# Mutating a minibinder against ribosomal protein uS15

The target was the bacterial small ribosomal subunit protein uS15.

Target sequence: MLTQKAKEKVIEQHKIHETDSGSSEVQVALLSEEILRLISHLKKHPKDFSSKRGLLRQVAKRRTLLAYLKHESPKRYVALAKKLGIKAA

Starting binder: DMPERQFKLALVEVLAEIPRTVLKSKSPDEIIELAKMFIEIDPNLKSAYEKFEKTHPPEEAKKIIVELWQILKQ

Computed backbone of the complex, before any changes:
Amino acid sequence: MLTQKAKEKVIEQHKIHETDSGSSEVQVALLSEEILRLISHLKKHPKDFSSKRGLLRQVAKRRTLLAYLKHESPKRYVALAKKLGIKAA
Amino acid sequence: DMPERQFKLALVEVLAEIPRTVLKSKSPDEIIELAKMFIEIDPNLKSAYEKFEKTHPPEEAKKIIVELWQILKQ
Repeated sequence: MLTQKAKEKVIEQHKIHETDSGSSEVQVALLSEEILRLISHLKKHPKDFSSKRGLLRQVAKRRTLLAYLKHESPKRYVALAKKLGIKAA
Repeated sequence: DMPERQFKLALVEVLAEIPRTVLKSKSPDEIIELAKMFIEIDPNLKSAYEKFEKTHPPEEAKKIIVELWQILKQ
């Protein structure tokens, strides 16, 4: 029987090796929406350093996820990049 | 506004890579010039900017650059 940490590791590895369309695109879309929300929030609340750290974390996570998709599933990366307005190489 | 959203996302990704100490050393005019340099060399940001500029005046791009810089340099 797998521990919860082992299950979480398997789920994360599955995302790295092969990402089905909805899960990966949903994750990138959610990250994009949260980044935009945090930008708007920080314009109004510039001293909210906790939210600024969250912004930087989400930006790094989105970049990492897109890089993984590019390496693990180039065809799906190109499709997702086109949907997001990112110039695909 | 999809072009604005995509420009913000592409721009924050690029500007977030700049060390905070470097960001704090810039003036508004200097960060605008630095961002213009990135627009010329980063294909994703260039594409996003070109779509954005079709429906927005150049002053809106400068405003967004300065706003993101102010957030990131803190």

All structures and binding changes were predicted by computer, and none was measured in the lab.

## Arg5Glu and Glu17Asp

With glutamate in place of Arg5 and aspartate in place of Glu17, both in helix 1, the binder's predicted hold on the target was about unchanged. Position 5 traded its salt bridge with target Glu33 for a like-charge pairing but still lay against target Leu36, while the shorter Asp17 kept the bridge to target Arg63. The Glu33 bridge therefore seemed dispensable here. The starting design remained the running best.

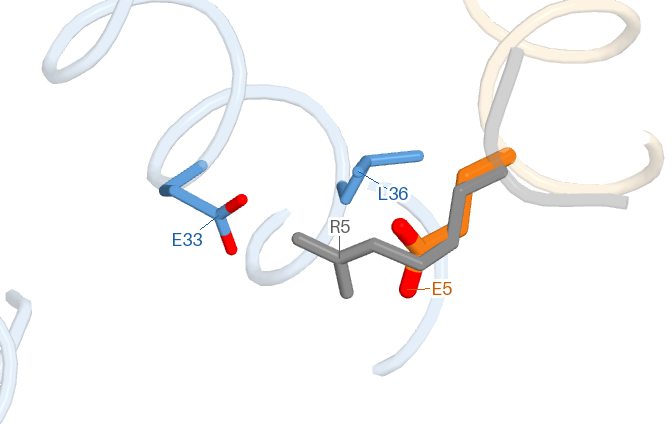
Binder Arg5Glu beside target Glu33 and Leu36, with the old side chain gray, the new one orange and target residues blue. Each close-up shows one of several predicted models, with close polar atoms joined by dashes; some don't hold up in repeat predictions, and the text doesn't count them.

## Gln6Lys, Leu9Ala and Glu13Asn

Relative to the running best, lysine in place of Gln6, alanine in place of Leu9 and asparagine in place of Glu13 made the predicted interaction far weaker. The mutant could not be placed reliably. Previously, Gln6 had hydrogen-bonded to the target's Leu84 backbone, Leu9 had nestled against target Ser32, Ile35 and Leu36, and Glu13 had paired with target Arg62. Helix 1 probably lost both packing and polar support.

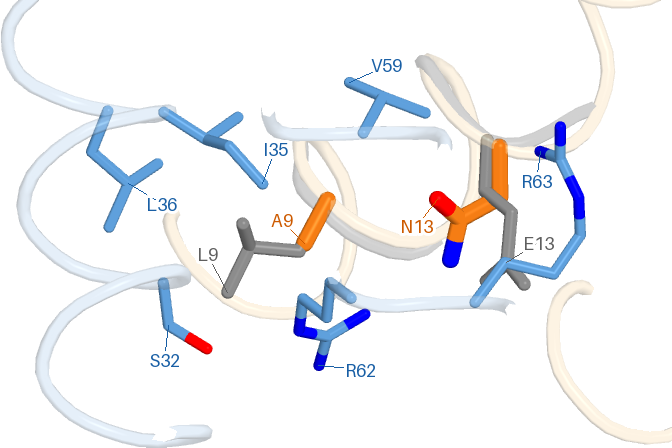
Binder Leu9Ala and Glu13Asn laid onto the earlier pose, near target Ile35, Leu36 and Arg62.

## Leu9Gln and Leu72Met

With glutamine in place of Leu9 and methionine in place of Leu72, modelled binding was much weaker than for the running best. No trustworthy pose emerged. A polar amide plausibly suited the target's greasy Ile35 and Leu36 poorly, although the helix 5 mutation may also have mattered, since Leu72's backbone had hydrogen-bonded to target Lys52.

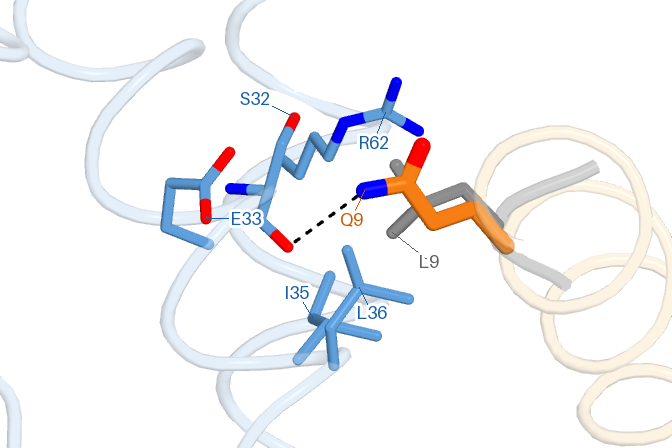
Binder Leu9Gln among target Ser32, Ile35 and Leu36.

## Ala16Ile and Ile71Val

Carrying isoleucine in place of Ala16 and valine in place of Ile71, the binder was expected to attach less firmly. Ile16 pressed against target Leu56 and Val59, which alanine had only grazed. In helix 5, however, Val71 met target Leu42 and Lys43 but left target Ile39, as did binder Val12. The lost packing around Ile39 may have outweighed the gain.

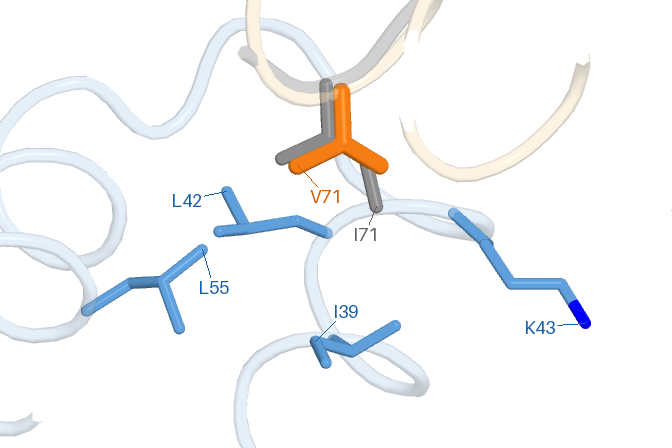
Binder Ile71Val near target Ile39, Leu42 and Lys43.

## Pro43Glu and Leu72Gln

The prediction for glutamate in place of Pro43 and glutamine in place of Leu72 was a large setback. Pro43, in helix 4, had rested on target Lys87, and Leu72 had bonded to target Lys52 through its backbone. Glutamine offers the same backbone, and with the mutant's placement uncertain, the contacts did not reveal the cause.

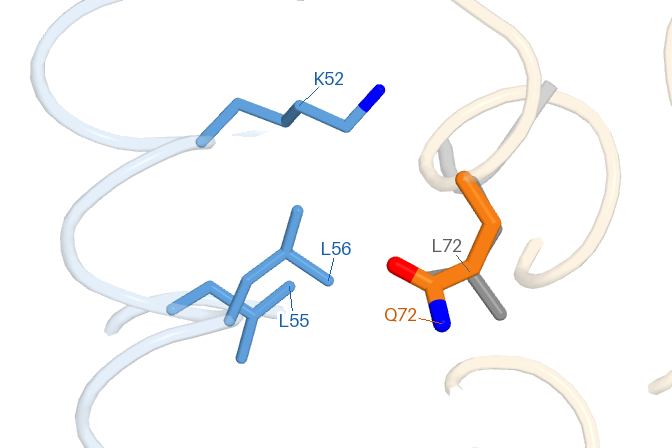
Binder Leu72Gln near target Lys52, Leu55 and Leu56.

## Glu17Leu, Arg20Met and Leu72Lys

In the mutant with leucine in place of Glu17, methionine in place of Arg20 and lysine in place of Leu72, the computed hold was far weaker. No dependable complex was found. Glu17's pairing with target Arg63 was no longer possible, and although Met20 in helix 2 removed a positive charge near target Lys52, Lys72 introduced another, possibly renewing the repulsion.

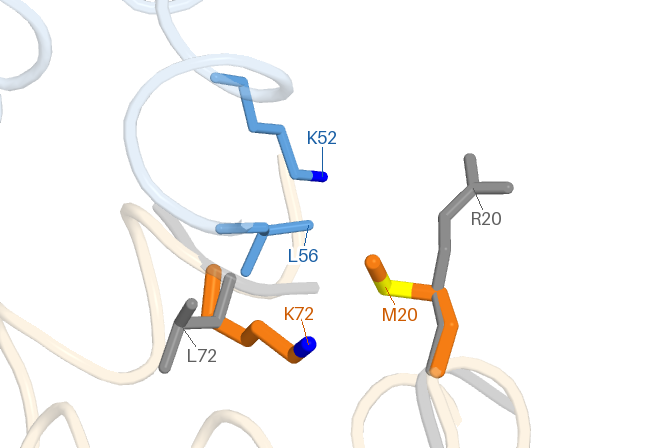
Binder Leu72Lys and Arg20Met with target Lys52 and Leu56.

## Val12Ala and Leu68Ala

Compared with the running best, alanine in place of both Val12 and Leu68 greatly weakened the predicted interaction. Both residues had leaned on target Ile39, and Val12 also on target Val59. Trimming them to methyl groups likely hollowed out the hydrophobic face of helices 1 and 5, and the binder's position became uncertain.

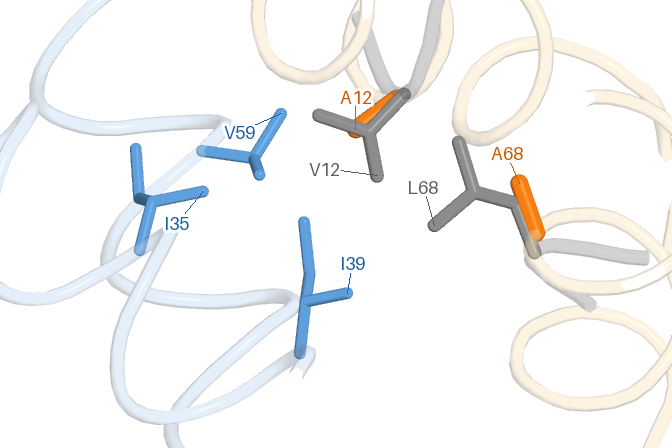
Binder Val12Ala and Leu68Ala with target Ile35, Ile39 and Val59.

## Arg5Ile, Pro43Trp and Ile71Asp

With isoleucine in place of Arg5, tryptophan in place of Pro43 and aspartate in place of Ile71, predicted binding fell far below the running best. No convincing pose remained. Ile71 had covered target Ile39 and Leu42, where burying a carboxylate would be costly. Losing the bridge to target Glu33 or adding bulk beside target Lys87 could also have contributed.

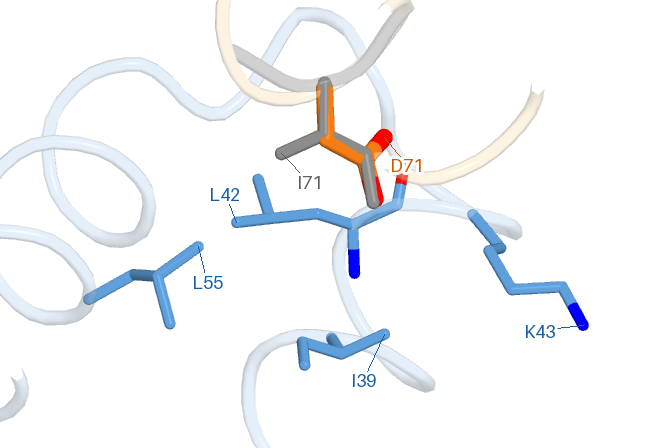
Binder Ile71Asp laid onto the earlier pose, near target Ile39 and Leu42.

## Lys8Leu, Ile71Trp and Gln74Met

Carrying leucine in place of Lys8, tryptophan in place of Ile71 and methionine in place of Gln74, the binder was predicted to attach less firmly. Leu8 gained contact with target Ile39, but Trp71 left it, spreading across target Leu42, Pro46, Lys52 and Leu55. The binder's last residue moved from target Pro46 and Lys52 to Lys47 and Phe49. Binder Val12 and Leu68 lost target Val59 and Ile39 respectively, suggesting that added bulk disturbed the central fit.

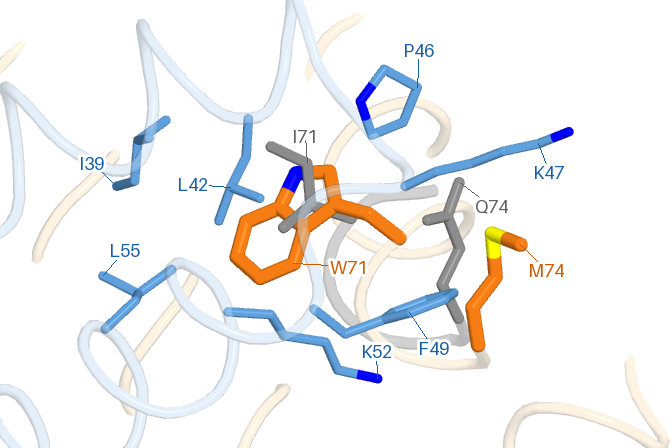
Binder Ile71Trp and Gln74Met with target Leu42, Pro46, Phe49 and Lys52.

## Glu17Lys, Glu67Ala and Leu68Met

The computed result for lysine in place of Glu17, alanine in place of Glu67 and methionine in place of Leu68 was a large improvement. The contacts did not explain it. Salt bridges to target Arg63 and Lys43 disappeared, Lys17 lay against Arg63 despite their like charges, and Met68 only brushed target Ile39. All three mutations passed into the running best.

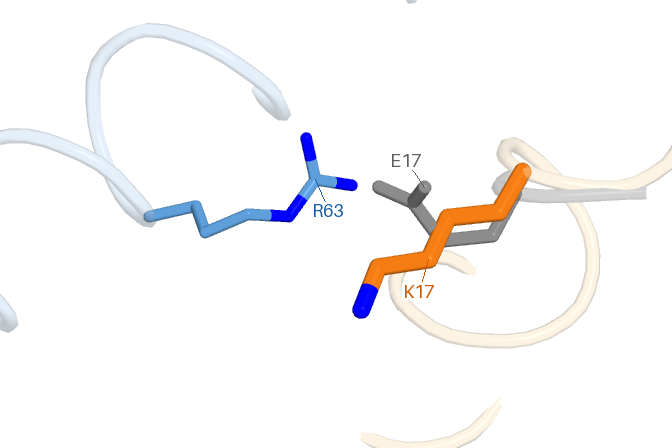
Binder Glu17Lys beside target Arg63.

## Arg5Lys and Lys26Glu

In the mutant with lysine in place of Arg5 and glutamate in place of Lys26, the predicted hold was much weaker. Arg5 had engaged target Glu33 and Leu36, whereas Lys26 sat in a loop without consistent target contact. Lysine preserved the charge at position 5, and without a reliable pose the drop went unexplained.

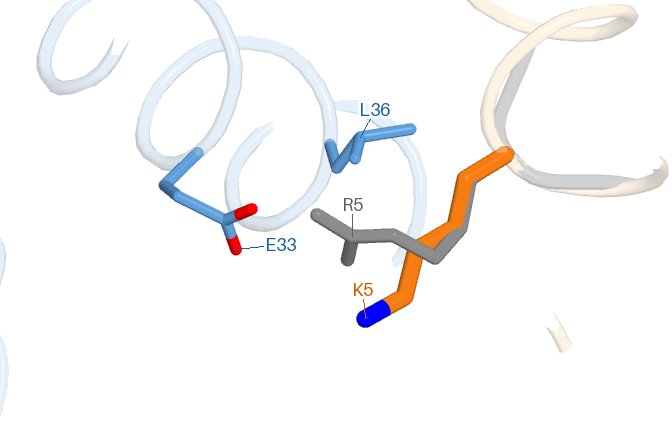
Binder Arg5Lys with target Glu33 and Leu36.

## Glu13Met and Lys17Glu

Relative to the running best, methionine in place of Glu13 and glutamate in place of Lys17 made the modelled interaction far weaker. Position 13, by then salt-bridged to target Arg63, exchanged that bridge for packing against target Val59 and Arg63. Glu17 regained its own bridge and helix 4 gained contacts, while binder Lys8 left target Leu36. The acid at 17 was apparently no substitute for the one at 13.

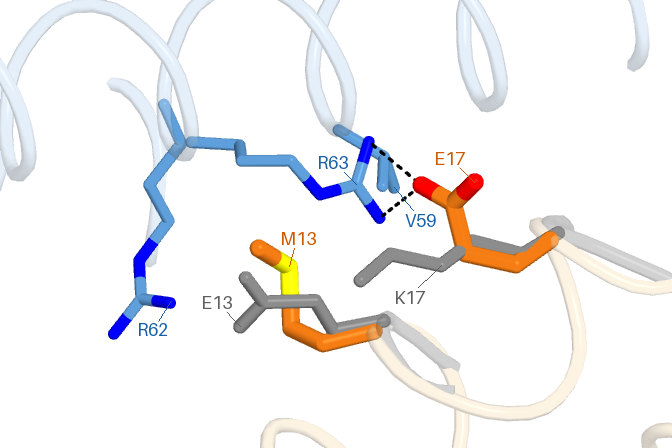
Binder Glu13Met and Lys17Glu with target Val59, Arg62 and Arg63.

## Met2Leu, Lys17Glu and Gln70Asn

With leucine in place of Met2, glutamate in place of Lys17 and asparagine in place of Gln70, computed binding was far weaker than for the running best. Met2 had merely skimmed target Lys83, and neither Leu2 nor Asn70 made lasting contact. Glu17 paired with target Arg63 while Glu13 lost that bridge, hinting that the two binder acids competed for one partner.

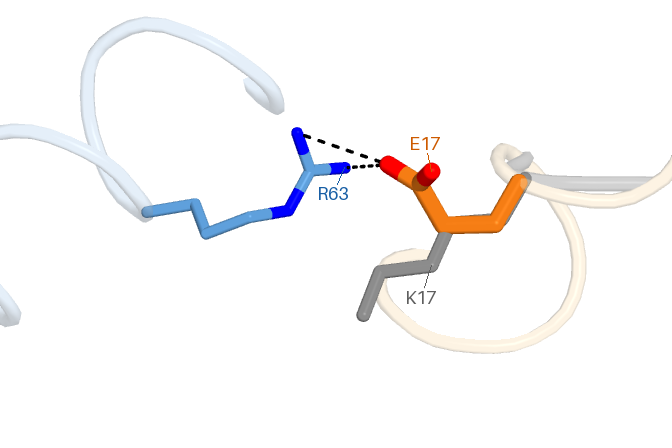
Binder Lys17Glu beside target Arg63.

## Lys8Ile and Ala67Asp

Carrying isoleucine in place of Lys8 and aspartate in place of Ala67, the binder was expected to attach more firmly. Ile8 kept target Leu36 and also reached target Ile39, plausibly extending the hydrophobic face of helix 1. Asp67, like alanine, hardly met target Lys43, and binder Glu13 lost a backbone hydrogen bond to target Arg63. Both mutations were kept, their separate effects unknown.

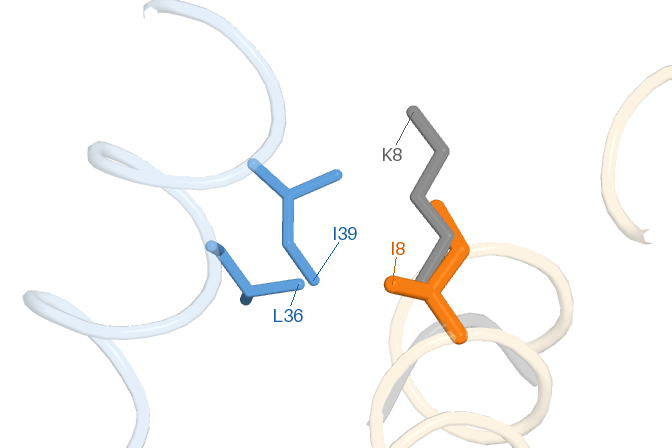
Binder Lys8Ile with target Leu36 and Ile39.

## Arg5Tyr, Gln6Glu and Ala16Tyr

Tyrosine in place of both Arg5 and Ala16, with glutamate in place of Gln6, amounted to a large predicted setback. The binder had no well-defined placement. Arg5 had bridged to target Glu33, Gln6 had rested on target Gly85, and Ala16 had faced target Leu56 and Val59. Two large rings and a new acid may have been more than this surface could accommodate.

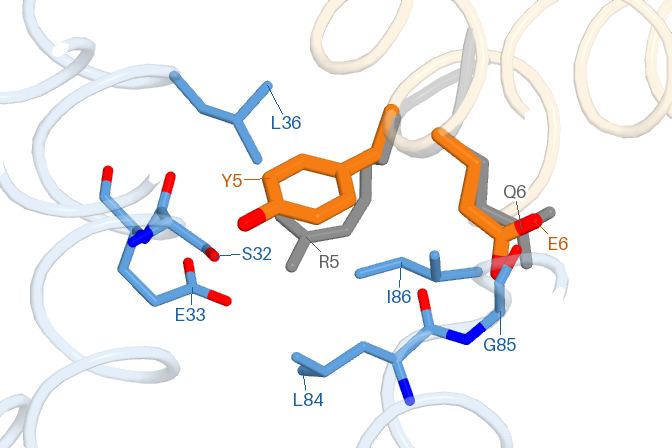
Binder Arg5Tyr and Gln6Glu laid onto the earlier pose, near target Glu33, Leu36 and Gly85.

## Gln6Asn and Ser47Thr

In the mutant with asparagine in place of Gln6 and threonine in place of Ser47, the modelled hold was stronger. The shorter amide left target Gly85, hydrogen-bonded to the backbone of target Lys83 and Leu84, and settled against the latter. In helix 4, Thr47, larger by a methyl group, touched target Ile86 as well as Lys87. Binder Ala48 gained a backbone hydrogen bond with target Gly85, and binder Asp67 a salt bridge with target Lys43. Both mutations joined the running best.

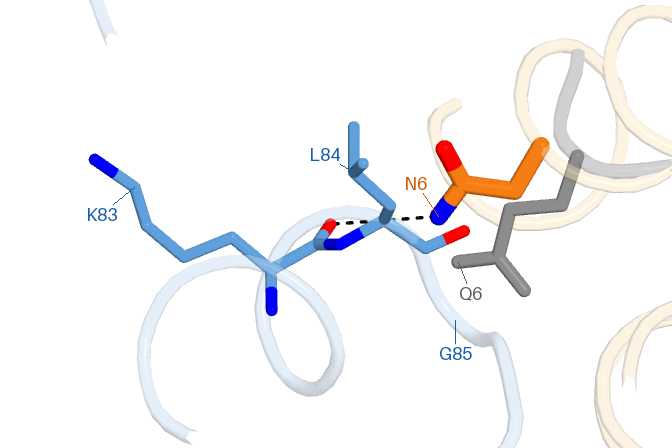
Binder Gln6Asn with target Lys83, Leu84 and Gly85.

## Glu13Val and Asn44Trp

Against the running best, valine in place of Glu13 and tryptophan in place of Asn44 made the predicted interaction much weaker. Val13 could not pair with target Arg62, and both it and binder Lys17 lost target Arg63. Trp44 reached target Leu66 and Tyr77 but gave up the hydrogen bond to the target's Lys87 backbone, and binder Ala48 lost its bond too. The new packing apparently could not compensate.

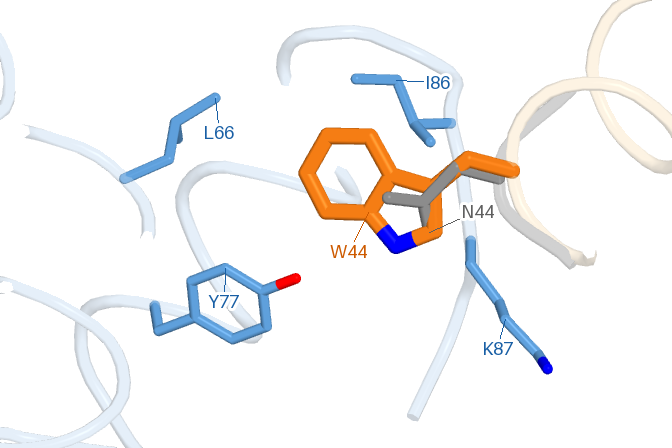
Binder Asn44Trp among target Leu66, Tyr77, Ile86 and Lys87.

## Glu13Met and Thr47Ser

With methionine in place of Glu13 and serine in place of Thr47, expected binding was far weaker than for the running best. Met13 lay against target Lys43 instead of Arg62 and Arg63, indicating a different pose. Ser47 made no stable contact, and binder Asn6, Pro43 and Asn44 lost interactions with the target's C-terminal end. Glu13's charge may have helped orient the binder.

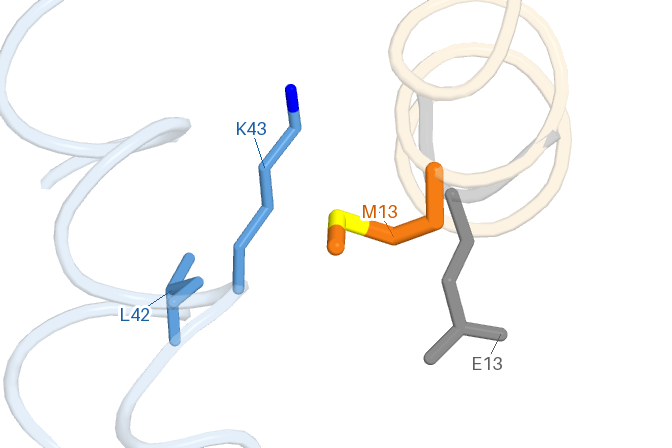
Binder Glu13Met near target Leu42 and Lys43, with the old binder laid onto the new pose.

## Met2Phe, Arg20Glu and Pro43Tyr

The prediction for phenylalanine in place of Met2, glutamate in place of Arg20 and tyrosine in place of Pro43 was a setback. Glu20 turned a like-charge pairing with target Lys52 into a salt bridge, and position 2 still had no regular partner. Tyr43 stayed on target Lys87, but neighboring binder Asn44 lost its hydrogen bond there, perhaps outweighing the new bridge.

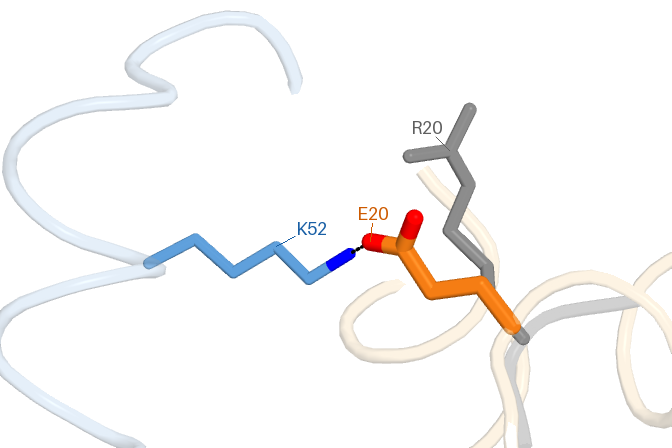
Binder Arg20Glu beside target Lys52.

## The resulting design and what uS15 favored

The best design carried Asn6, Ile8, Lys17, Thr47, Asp67 and Met68. Its predicted binding was far better than the starting binder's, and its interface was modelled with confidence.

Final binder: DMPERNFILALVEVLAKIPRTVLKSKSPDEIIELAKMFIEIDPNLKTAYEKFEKTHPPEEAKKIIVDMWQILKQ

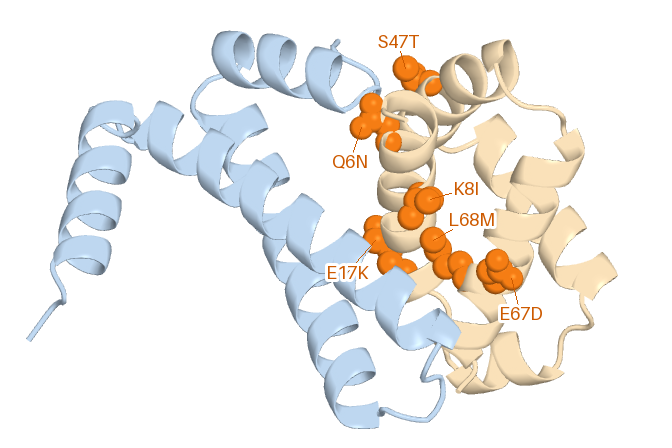
The final complex, with the target pale blue, the binder pale orange and side chains that differ from the start as orange spheres.

The predictions favored a core of medium-sized aliphatic side chains, with binder Ile8, Leu9, Val12 and Ile71 covering target Ile35, Leu36, Ile39, Leu42 and Val59. Beside it, they favored glutamate at binder position 13, facing target Arg62 and Arg63, and compact polar residues at 6, 44 and 47 along target Lys83 to Lys87, where the asparagines bonded to the backbone. Lysine at 17 appeared preferable to glutamate, though it was never tested alone.

They disfavored mutants that put alanine or polar residues into the core, resized Ile71, replaced Glu13 or Leu72, or added aromatic bulk at the interface. Because mutations always came in groups, these preferences are inferences. An added salt bridge was no guarantee of better predicted binding, and preserving the hydrophobic fit and its bordering hydrogen bonds appeared to be the safer course.